An arginine flanked by two cysteines, in a loop near an acidic stretch and a group of aromatic side chains, marks this site on the target, a cysteine-rich CPCC domain-containing protein from Bacillota. The binder is a nanobody, numbered sequentially along its chain and not by an antibody scheme. All structures and outcomes here are computed predictions, with no experiment to confirm them.

Target: MDCCCKRGETRELIIEADIGADPIWCKHCRCNLDIEDLPISQGLMDQLESWSAQYGKWIDWEKEQLLPHAAQQEFAYNEGGYTLLHKLQAELCSTYSIQFIPGSTVDEYEAL

Starting nanobody: QVQLVESGGGLVQAGGSLRLSCAASGFIGIFAVFAWFRRAPGKEREFVAAIRWNGDNIYYTDSVKGRFTISRDHAKNTVSLQMNSLRPEDTAVYYCARGETSLGVKSPEKYKYWGQGTRVTVSA

Folding the sequences together gives this model.
């Protein structure tokens, strides 16, 4: 996949949701990558986009506050991420190395 | 209370490098995103790069990928943009901006705080 590394491409990927970004990143330079470049089925791509769109709905971004049941919602979101990781690994086989970084926003807020 | 001060702009020949710095003051929230935007003469502000204050995620516009590197220094409360392999089309006033949420990282209307800008001129 095209990336910001000096080689201009990467085969080592991170799946991590972020608001307004495709949930795929270069492991080395952490640059946001284009999900449309992944050689996966349209069905799995649709699942990734749907899952990514749910990120952060347990947070009041304007007030910078956790909404009720945020920890449970983030946990469920992260379980969905691990499910998608396994599907991605199955479709990509040895073409790409992929890892998932779970959302940790609730922990970050509680550490304040 | 929040202030952003850019520095490091100047005149450079094509192929050269510049490093921009943005010094931030005031409270920085855990969701803060810092970005560089630029405005060429006669054009609207264009997103260049962004970085989350608390996190590793980095964003670039396509035209600067592989040439520009955004970074942050928590100890100095600064965000920097290393610009390598500069081209005449990179000529613009560069603005540091800070948003309090990660919503719409590339959209200038999502950023509440802006510096005054630093001028970069790249000669052919």
């Amino acid at each position: 996949m095209d990336c910001c590394c000096k080689r201009g491409e990467t085969r080592e990927l991170i799946i991590e949701a972020d608001i307004g970004a495709d949930p795929i990143w270069c492991k080395h330079c952490r640059c946001n990558l284009d999900i449309e470049d992944l050689p996966i089925s349209q069905g799995l791509m649709d699942q990734l986009e749907s899952w990514s769109a749910q990120y952060g709905k347990w947070i009041d971004w304007e007030k910078e506050q956790l909404l009720p049941h945020a920890a449970q919602q983030e946990f469920a979101y992260n379980e969905g991420g691990y499910t998608l990781l396994h599907k991605l690994q199955a479709e990509l086989c040895s073409t790409y190395s992929i890892q998932f970084i779970p959302g940790s926003t609730v922990d970050e807020y509680e550490a304040l | 209370q929040v202030q952003l001060v850019e520095s490091g702009g100047g005149l450079v020949q094509a192929g050269g490098s510049l490093r921009l710095s943005c010094a931030a003051s005031g409270f920085i929230g855990i969701f803060a995103v810092f970005a560089w935007f630029r405005r060429a003469p006669g054009k609207e502000r264009e997103f260049v790069a962004a970085i989350r204050w608390n996190g590793d995620n980095i964003y670039y516009t396509d035209s600067v990928k592989g040439r520009f590197t955004i970074s942050r220094d928590h100890a100095k409360n600064t965000v920097s943009l290393q610009m390598n392999s500069l081209r005449p089309e990179d000529t613009a006033v560069y603005y540091c901006a800070r948003g309090e949420t990660s919503l719409g990282v590339k959209s200038p209307e999502k950023y509440k705080y802006w510096g005054q800008g630093t001028r970069v001129t790249v000669s052919a």

At the start, the nanobody's CDR2 pairs its backbone with target Arg30 and Asn32 and reaches across to Asp18 and Trp25. CDR1 rests on the target's Trp61 and Tyr109, and CDR3 meets its Ile19 and Trp61. Each mutant is compared with the reference, the best design so far.

The mutant N57G is inferior to the starting design by the score. Binder Asn57, in CDR2, hydrogen-bonds to target Asp18 and Arg30 while lying against Trp25. With glycine there, no reliable pose emerges, plausibly because no side chain remains to tie these parts of the target together.

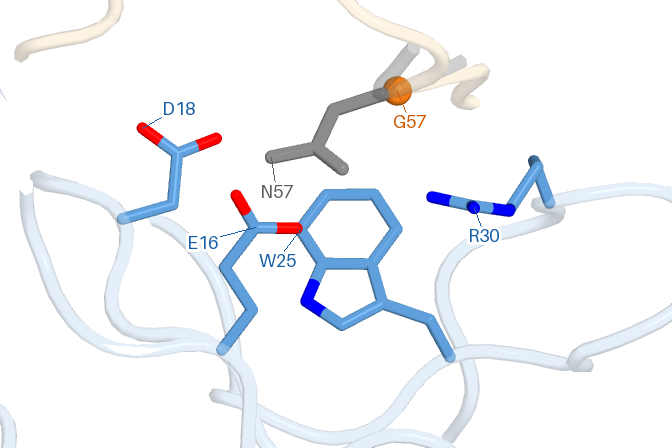
N57G beside target Glu16, Asp18, Trp25 and Arg30, with the old side chain in gray, the new residue in orange and the target in blue. Here and below, any dashes link polar atoms that lie close in one sampled model; the text counts only contacts that most of the models share.

I58Q, one residue along, leaves the score about level, and the reference stands. Glutamine keeps isoleucine's main-chain hydrogen bonds to target Arg30 and Asn32, which need no particular side chain. Nearby, binder Asn57 trades target Asp18 for Glu16 without evident benefit.

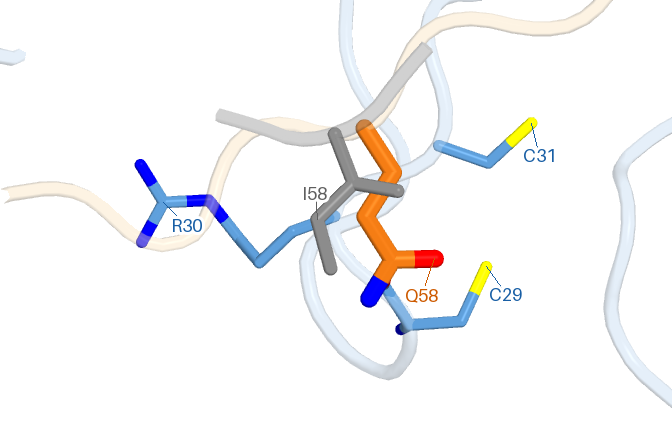
I58Q alongside target Cys29, Arg30 and Cys31.

R52H, also in CDR2, is predicted to weaken binding. Binder Arg52 forms a salt bridge with target Asp18, whereas the histidine mutant cannot be placed with confidence. Histidine is shorter and mostly uncharged, so it is probably a poor substitute opposite that carboxylate.

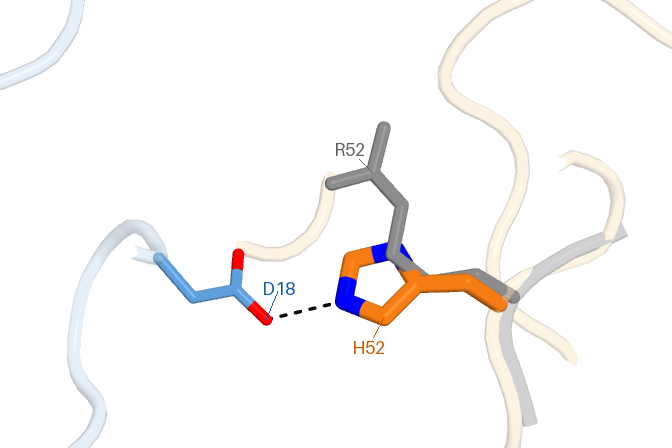
R52H opposite target Asp18.

I58K is superior by the score and becomes the reference. The backbone bonds to target Arg30 and Asn32 persist, and binder Asn57 again moves from target Asp18 to Glu16. Glutamine produces the same pattern without a gain, so these contacts do not explain the result. Lysine's positive charge may suit a target that is acidic overall, although it forms no salt bridge.

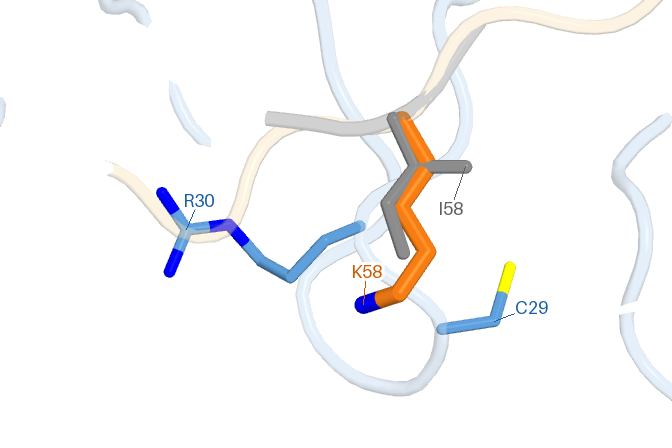
I58K next to target Cys29 and Arg30.

With N57K+L103M, predicted binding is essentially unchanged, and neither mutation is kept. Lys57 gives up asparagine's hydrogen bonds to target Glu16 and Arg30, but stays on Trp25, forms salt bridges with Glu16 and Asp18, and bonds to the Ala17 backbone. In CDR3, methionine sits on target Ile19 as leucine does. Meanwhile, binder Arg52 loses its packing against target Asp18, and binder Asp56 loses its salt bridge to target Arg30. The gains and losses may cancel.

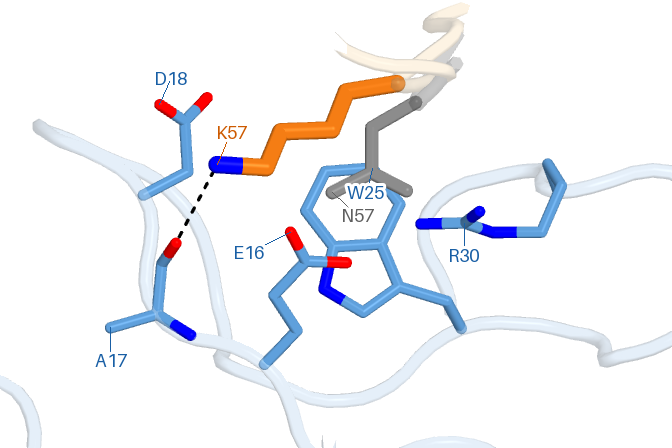
N57K among target Glu16, Ala17, Asp18, Trp25 and Arg30.

R52G+L103H scores as inferior to the reference. Gly52 lacks arginine's salt bridge and packing with target Asp18, and His103 lies against target Trp61 instead of Ile19. The nanobody shifts: its Lys58 gains a bond to the target's Cys29 backbone, while its Ile30 and Phe31 leave target Tyr109 and Ile59, respectively. Losing the arginine is a plausible cause, given R52H, but the two mutations are not separated here.

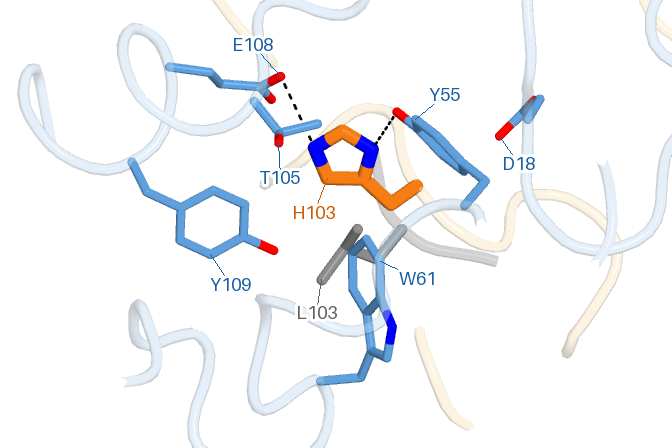
L103H, with the old binder laid onto the new pose, near target Asp18, Tyr55, Trp61 and Tyr109.

D56N makes no appreciable difference to the score and is not retained. Binder Asp56, in CDR2, both leans on target Arg30 and pairs with its charge. Asparagine keeps only the packing, and binder Leu103 also slips off target Ile19. The salt bridge therefore seems to be worth little, as is common when water competes for the charges.

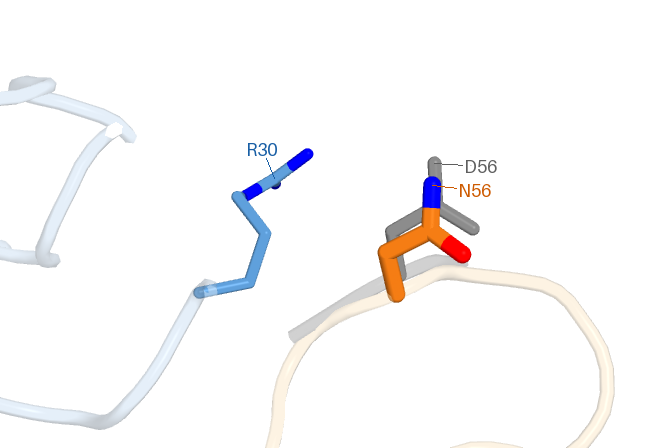
D56N beside target Arg30.

For K58T, the prediction is weaker binding. Threonine preserves the main-chain pairing and adds hydrogen bonds to the backbone of target Cys29, Arg30 and Cys31, while binder Arg52 loses its packing on target Asp18. That loss, or the missing positive charge, may outweigh the additions. New hydrogen bonds often merely replace bonds to water.

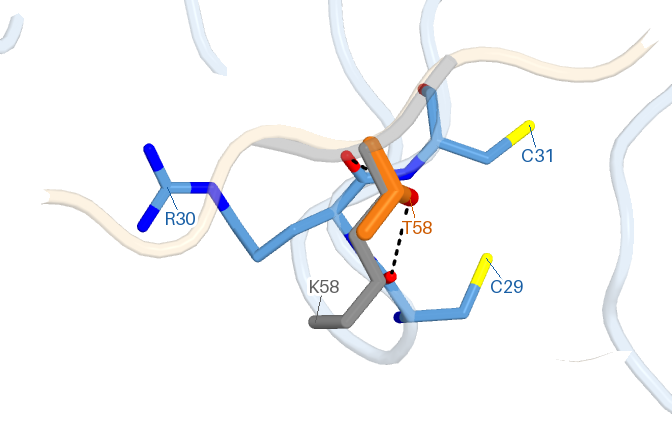
K58T along target Cys29, Arg30 and Cys31.

F31N, in CDR1, scores on a par with the reference, which stays in place. The phenylalanine ring touches target Ile59, Trp61, Glu64, Thr105 and Tyr109. The smaller asparagine keeps the contact with Trp61 and hydrogen-bonds to Tyr109. A well-placed polar bond may compensate for the lost packing, so a broad aromatic contact need not be indispensable.

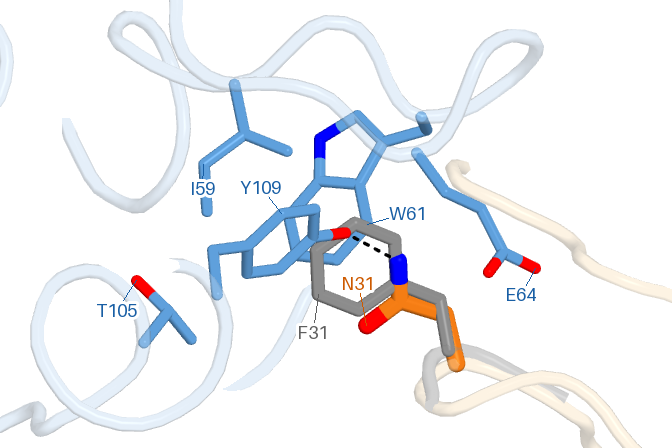
F31N amid target Ile59, Trp61, Glu64, Thr105 and Tyr109.

D56G+L103E is predicted to strengthen binding greatly, and both mutations join Lys58 in the reference. Gly56 loses the salt bridge and only grazes target Arg30, while Glu103 makes scant contact with target Ile19, on which leucine had rested. Elsewhere, binder Asn54 gains a hydrogen bond to target Glu108. These contacts hardly account for so large a gain. Glycine may let the CDR2 turn adopt a less strained shape, but neither mutation is tested alone, so neither can take the credit.

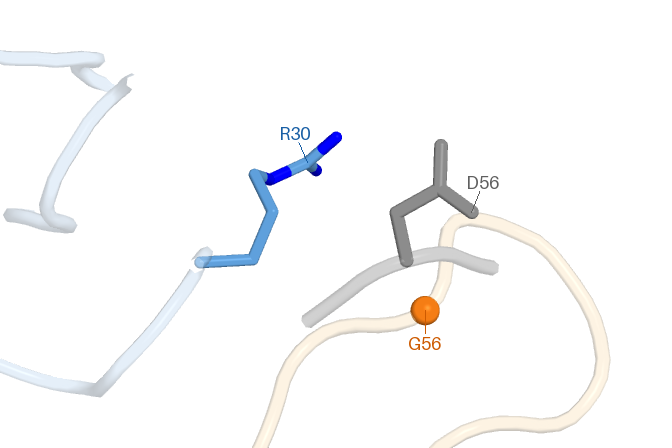
D56G next to target Arg30.

N57P is far inferior by the score. Asparagine in the reference bonds to target Glu16 and Arg30 and lies against Trp25, whereas the proline mutant yields no dependable pose. Proline cannot donate hydrogen bonds and restricts the backbone, so it may also disturb the main-chain pairing of neighbouring binder Lys58.

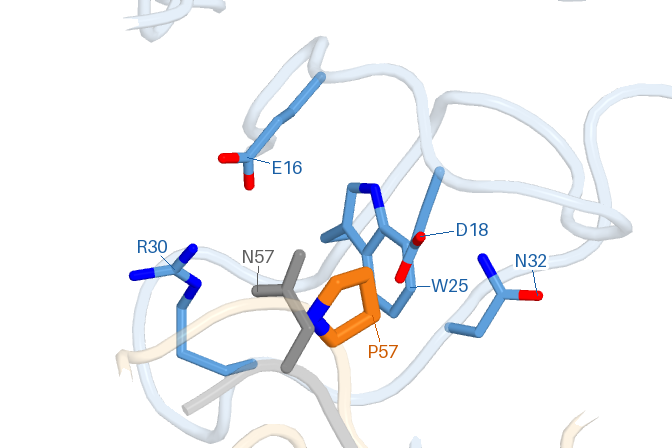
N57P, laid onto the earlier design's pose, with target Glu16, Asp18, Trp25, Arg30 and Asn32.

G55I+N57D is predicted to weaken binding severely. In the reference, the backbone of binder Gly55 bonds to target Arg30, and binder Asn57 links Arg30 with target Glu16. The mutant's placement is too uncertain to assign contacts. Aspartate would bring a negative charge close to target Glu16 and Asp18, and branched isoleucine could strain the turn. Either or both may be responsible.

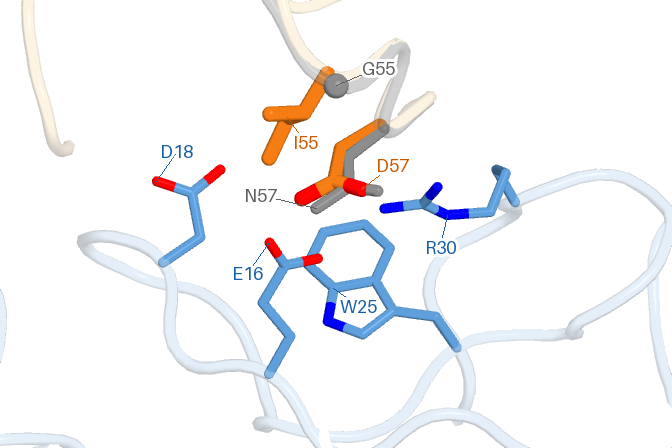
G55I+N57D, laid onto the earlier design's pose, with target Glu16, Asp18, Trp25 and Arg30.

E100I, in CDR3, leaves predicted binding about where it was and is not carried forward. Binder Glu100 lies against target Glu64, and isoleucine keeps that contact without the like charge. Binder Arg52 gains a salt bridge to target Glu16, and binder Ser102 a hydrogen bond to target Asp18. However, binder Phe31 and Asn54 lose target Glu64 and Glu108, respectively. Either the repulsion is mild or these losses offset its removal.

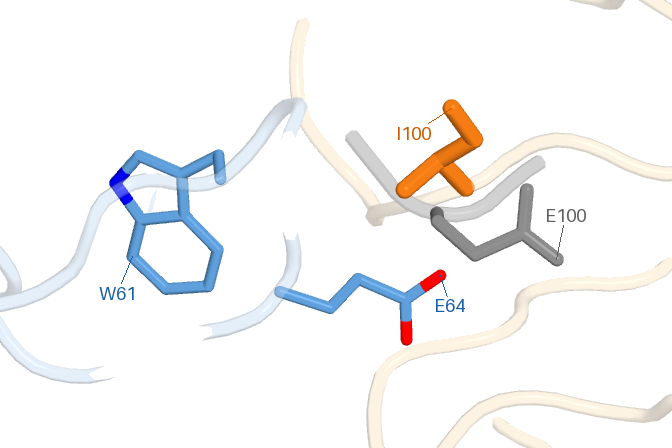
E100I near target Trp61 and Glu64.

By the score, K58I+S107D is inferior. Ile58 keeps the backbone bonds to target Arg30 and Asn32, and CDR3 position 107 has no consistent target contact as serine or aspartate. Binder Ile30 and Asn54 both lose their hold on target Glu108. The result fits the earlier preference for lysine over isoleucine, although both mutations make the binder more negative and either could contribute.

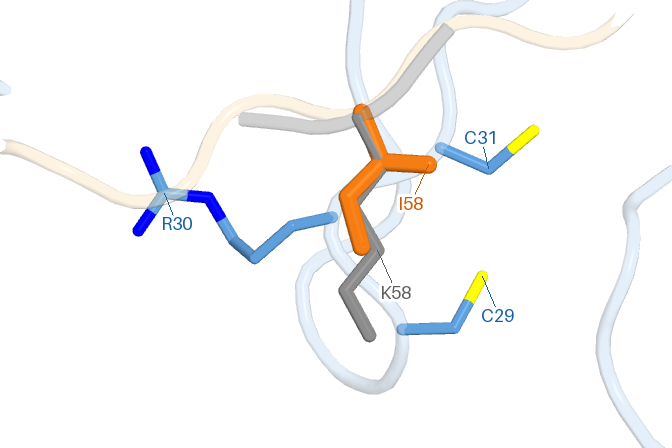
K58I beside target Cys29, Arg30 and Cys31.

T101K is expected to weaken binding. Binder Thr101, in CDR3, only brushes target Trp61, whereas lysine settles against the ring, and binder Tyr59 gains contact with target Asn32. Binder Phe31 and Asn54 again lose target Glu64 and Glu108. E100I shares those losses without a penalty, so the cause is unclear, but added positive charge evidently does not help everywhere.

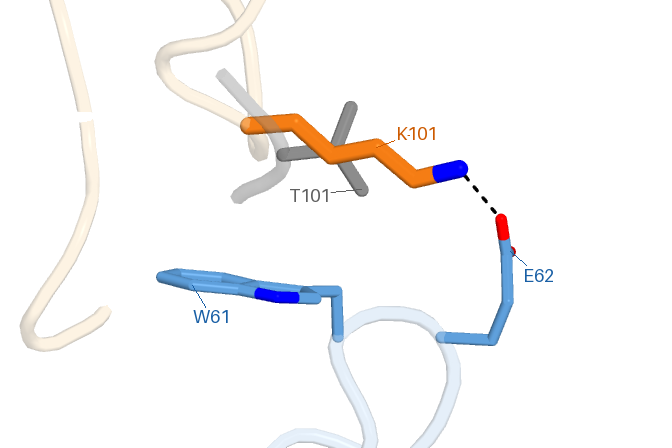
T101K with target Trp61 and Glu62.

G55R is far superior by the score and becomes the reference. In place of glycine's backbone bond to target Arg30, this CDR2 arginine lies along target Glu16 and forms a salt bridge with it. Binder Tyr59 now rests on target Asn32 and binder Thr101 on target Ile19. Target Asp18 exchanges its hydrogen bond with binder Tyr59 for one with binder Ser102, and binder Phe31 leaves target Glu64. The single mutation earns the credit, probably because a long, positive side chain can reach the acidic strand from here.

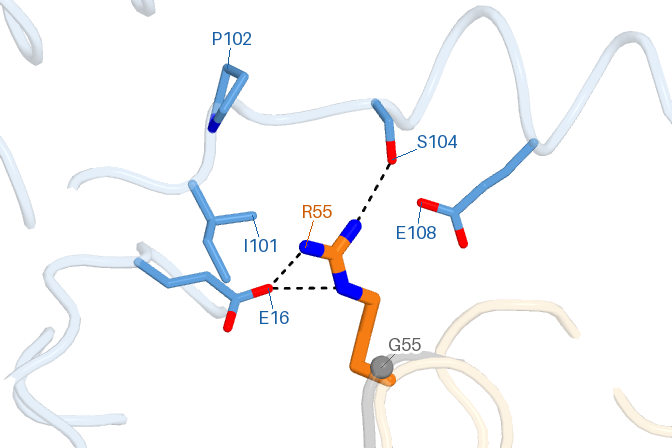
G55R with target Glu16, Ile101, Pro102, Ser104 and Glu108.

N54G+S102I is predicted to weaken binding sharply. Binder Asn54 by now only skims target Glu108, while binder Ser102 hydrogen-bonds to target Asp18 and the Ile19 backbone. Neither replacement holds a stable contact. Binder Tyr59 regains its bond to target Asp18, but binder Ile30 and Thr101 lose target Leu112 and Ile19, respectively. Losing the serine hydroxyl is the more visible explanation, though extra flexibility from Gly54 may also matter.

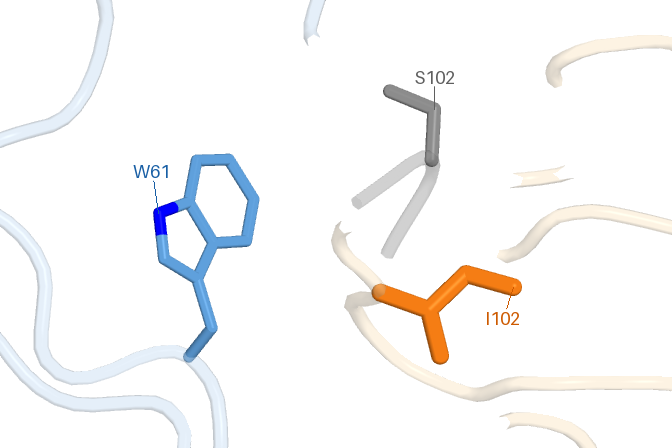
S102I, with the old binder laid onto the new pose, near target Trp61.

The best design overall carries G55R+D56G+I58K+L103E. It is far superior to the start by the score, and its interface is predicted with confidence.

Final nanobody: QVQLVESGGGLVQAGGSLRLSCAASGFIGIFAVFAWFRRAPGKEREFVAAIRWNRGNKYYTDSVKGRFTISRDHAKNTVSLQMNSLRPEDTAVYYCARGETSEGVKSPEKYKYWGQGTRVTVSA

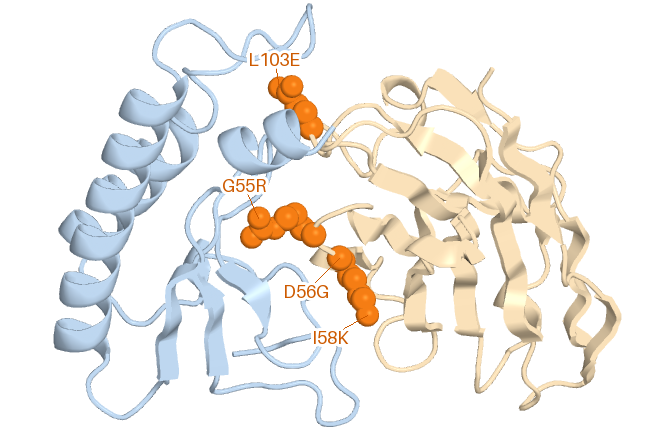
The whole final complex, with the target in pale blue, the binder in pale orange and the side chains that differ from the start as orange spheres.

The predictions favor a binder anchored through CDR2, with Arg52 and Arg55 facing target Asp18 and Glu16. Binder position 57 needs a hydrogen-bond donor that can also lie on target Trp25: asparagine serves, and lysine is tolerated alongside L103M. Position 58 pairs its backbone with target Arg30 and Asn32, and lysine is the best side chain tried there. Binder Gly56 and Glu103 are favored as a pair.

Around this core, binder Tyr59 covers target Trp25, and framework Tyr60 and Lys65 meet target Cys4, though none of these is varied. Binder Ile30 and Phe31 occupy the patch around target Tyr109, with asparagine also acceptable at 31. A small hydroxyl side chain at binder position 102 appears to suit target Asp18 and the Ile19 backbone.

The predictions argue against glycine or proline at binder position 57, histidine at 52, threonine at 58 and lysine at 101. Glycine at 52 or 54, isoleucine at 55 or 102, and aspartate at 57 are suspect, but appear only in double mutants. Above all, they favor positive side chains placed within reach of the target's acidic residues, with the backbone pairing left intact.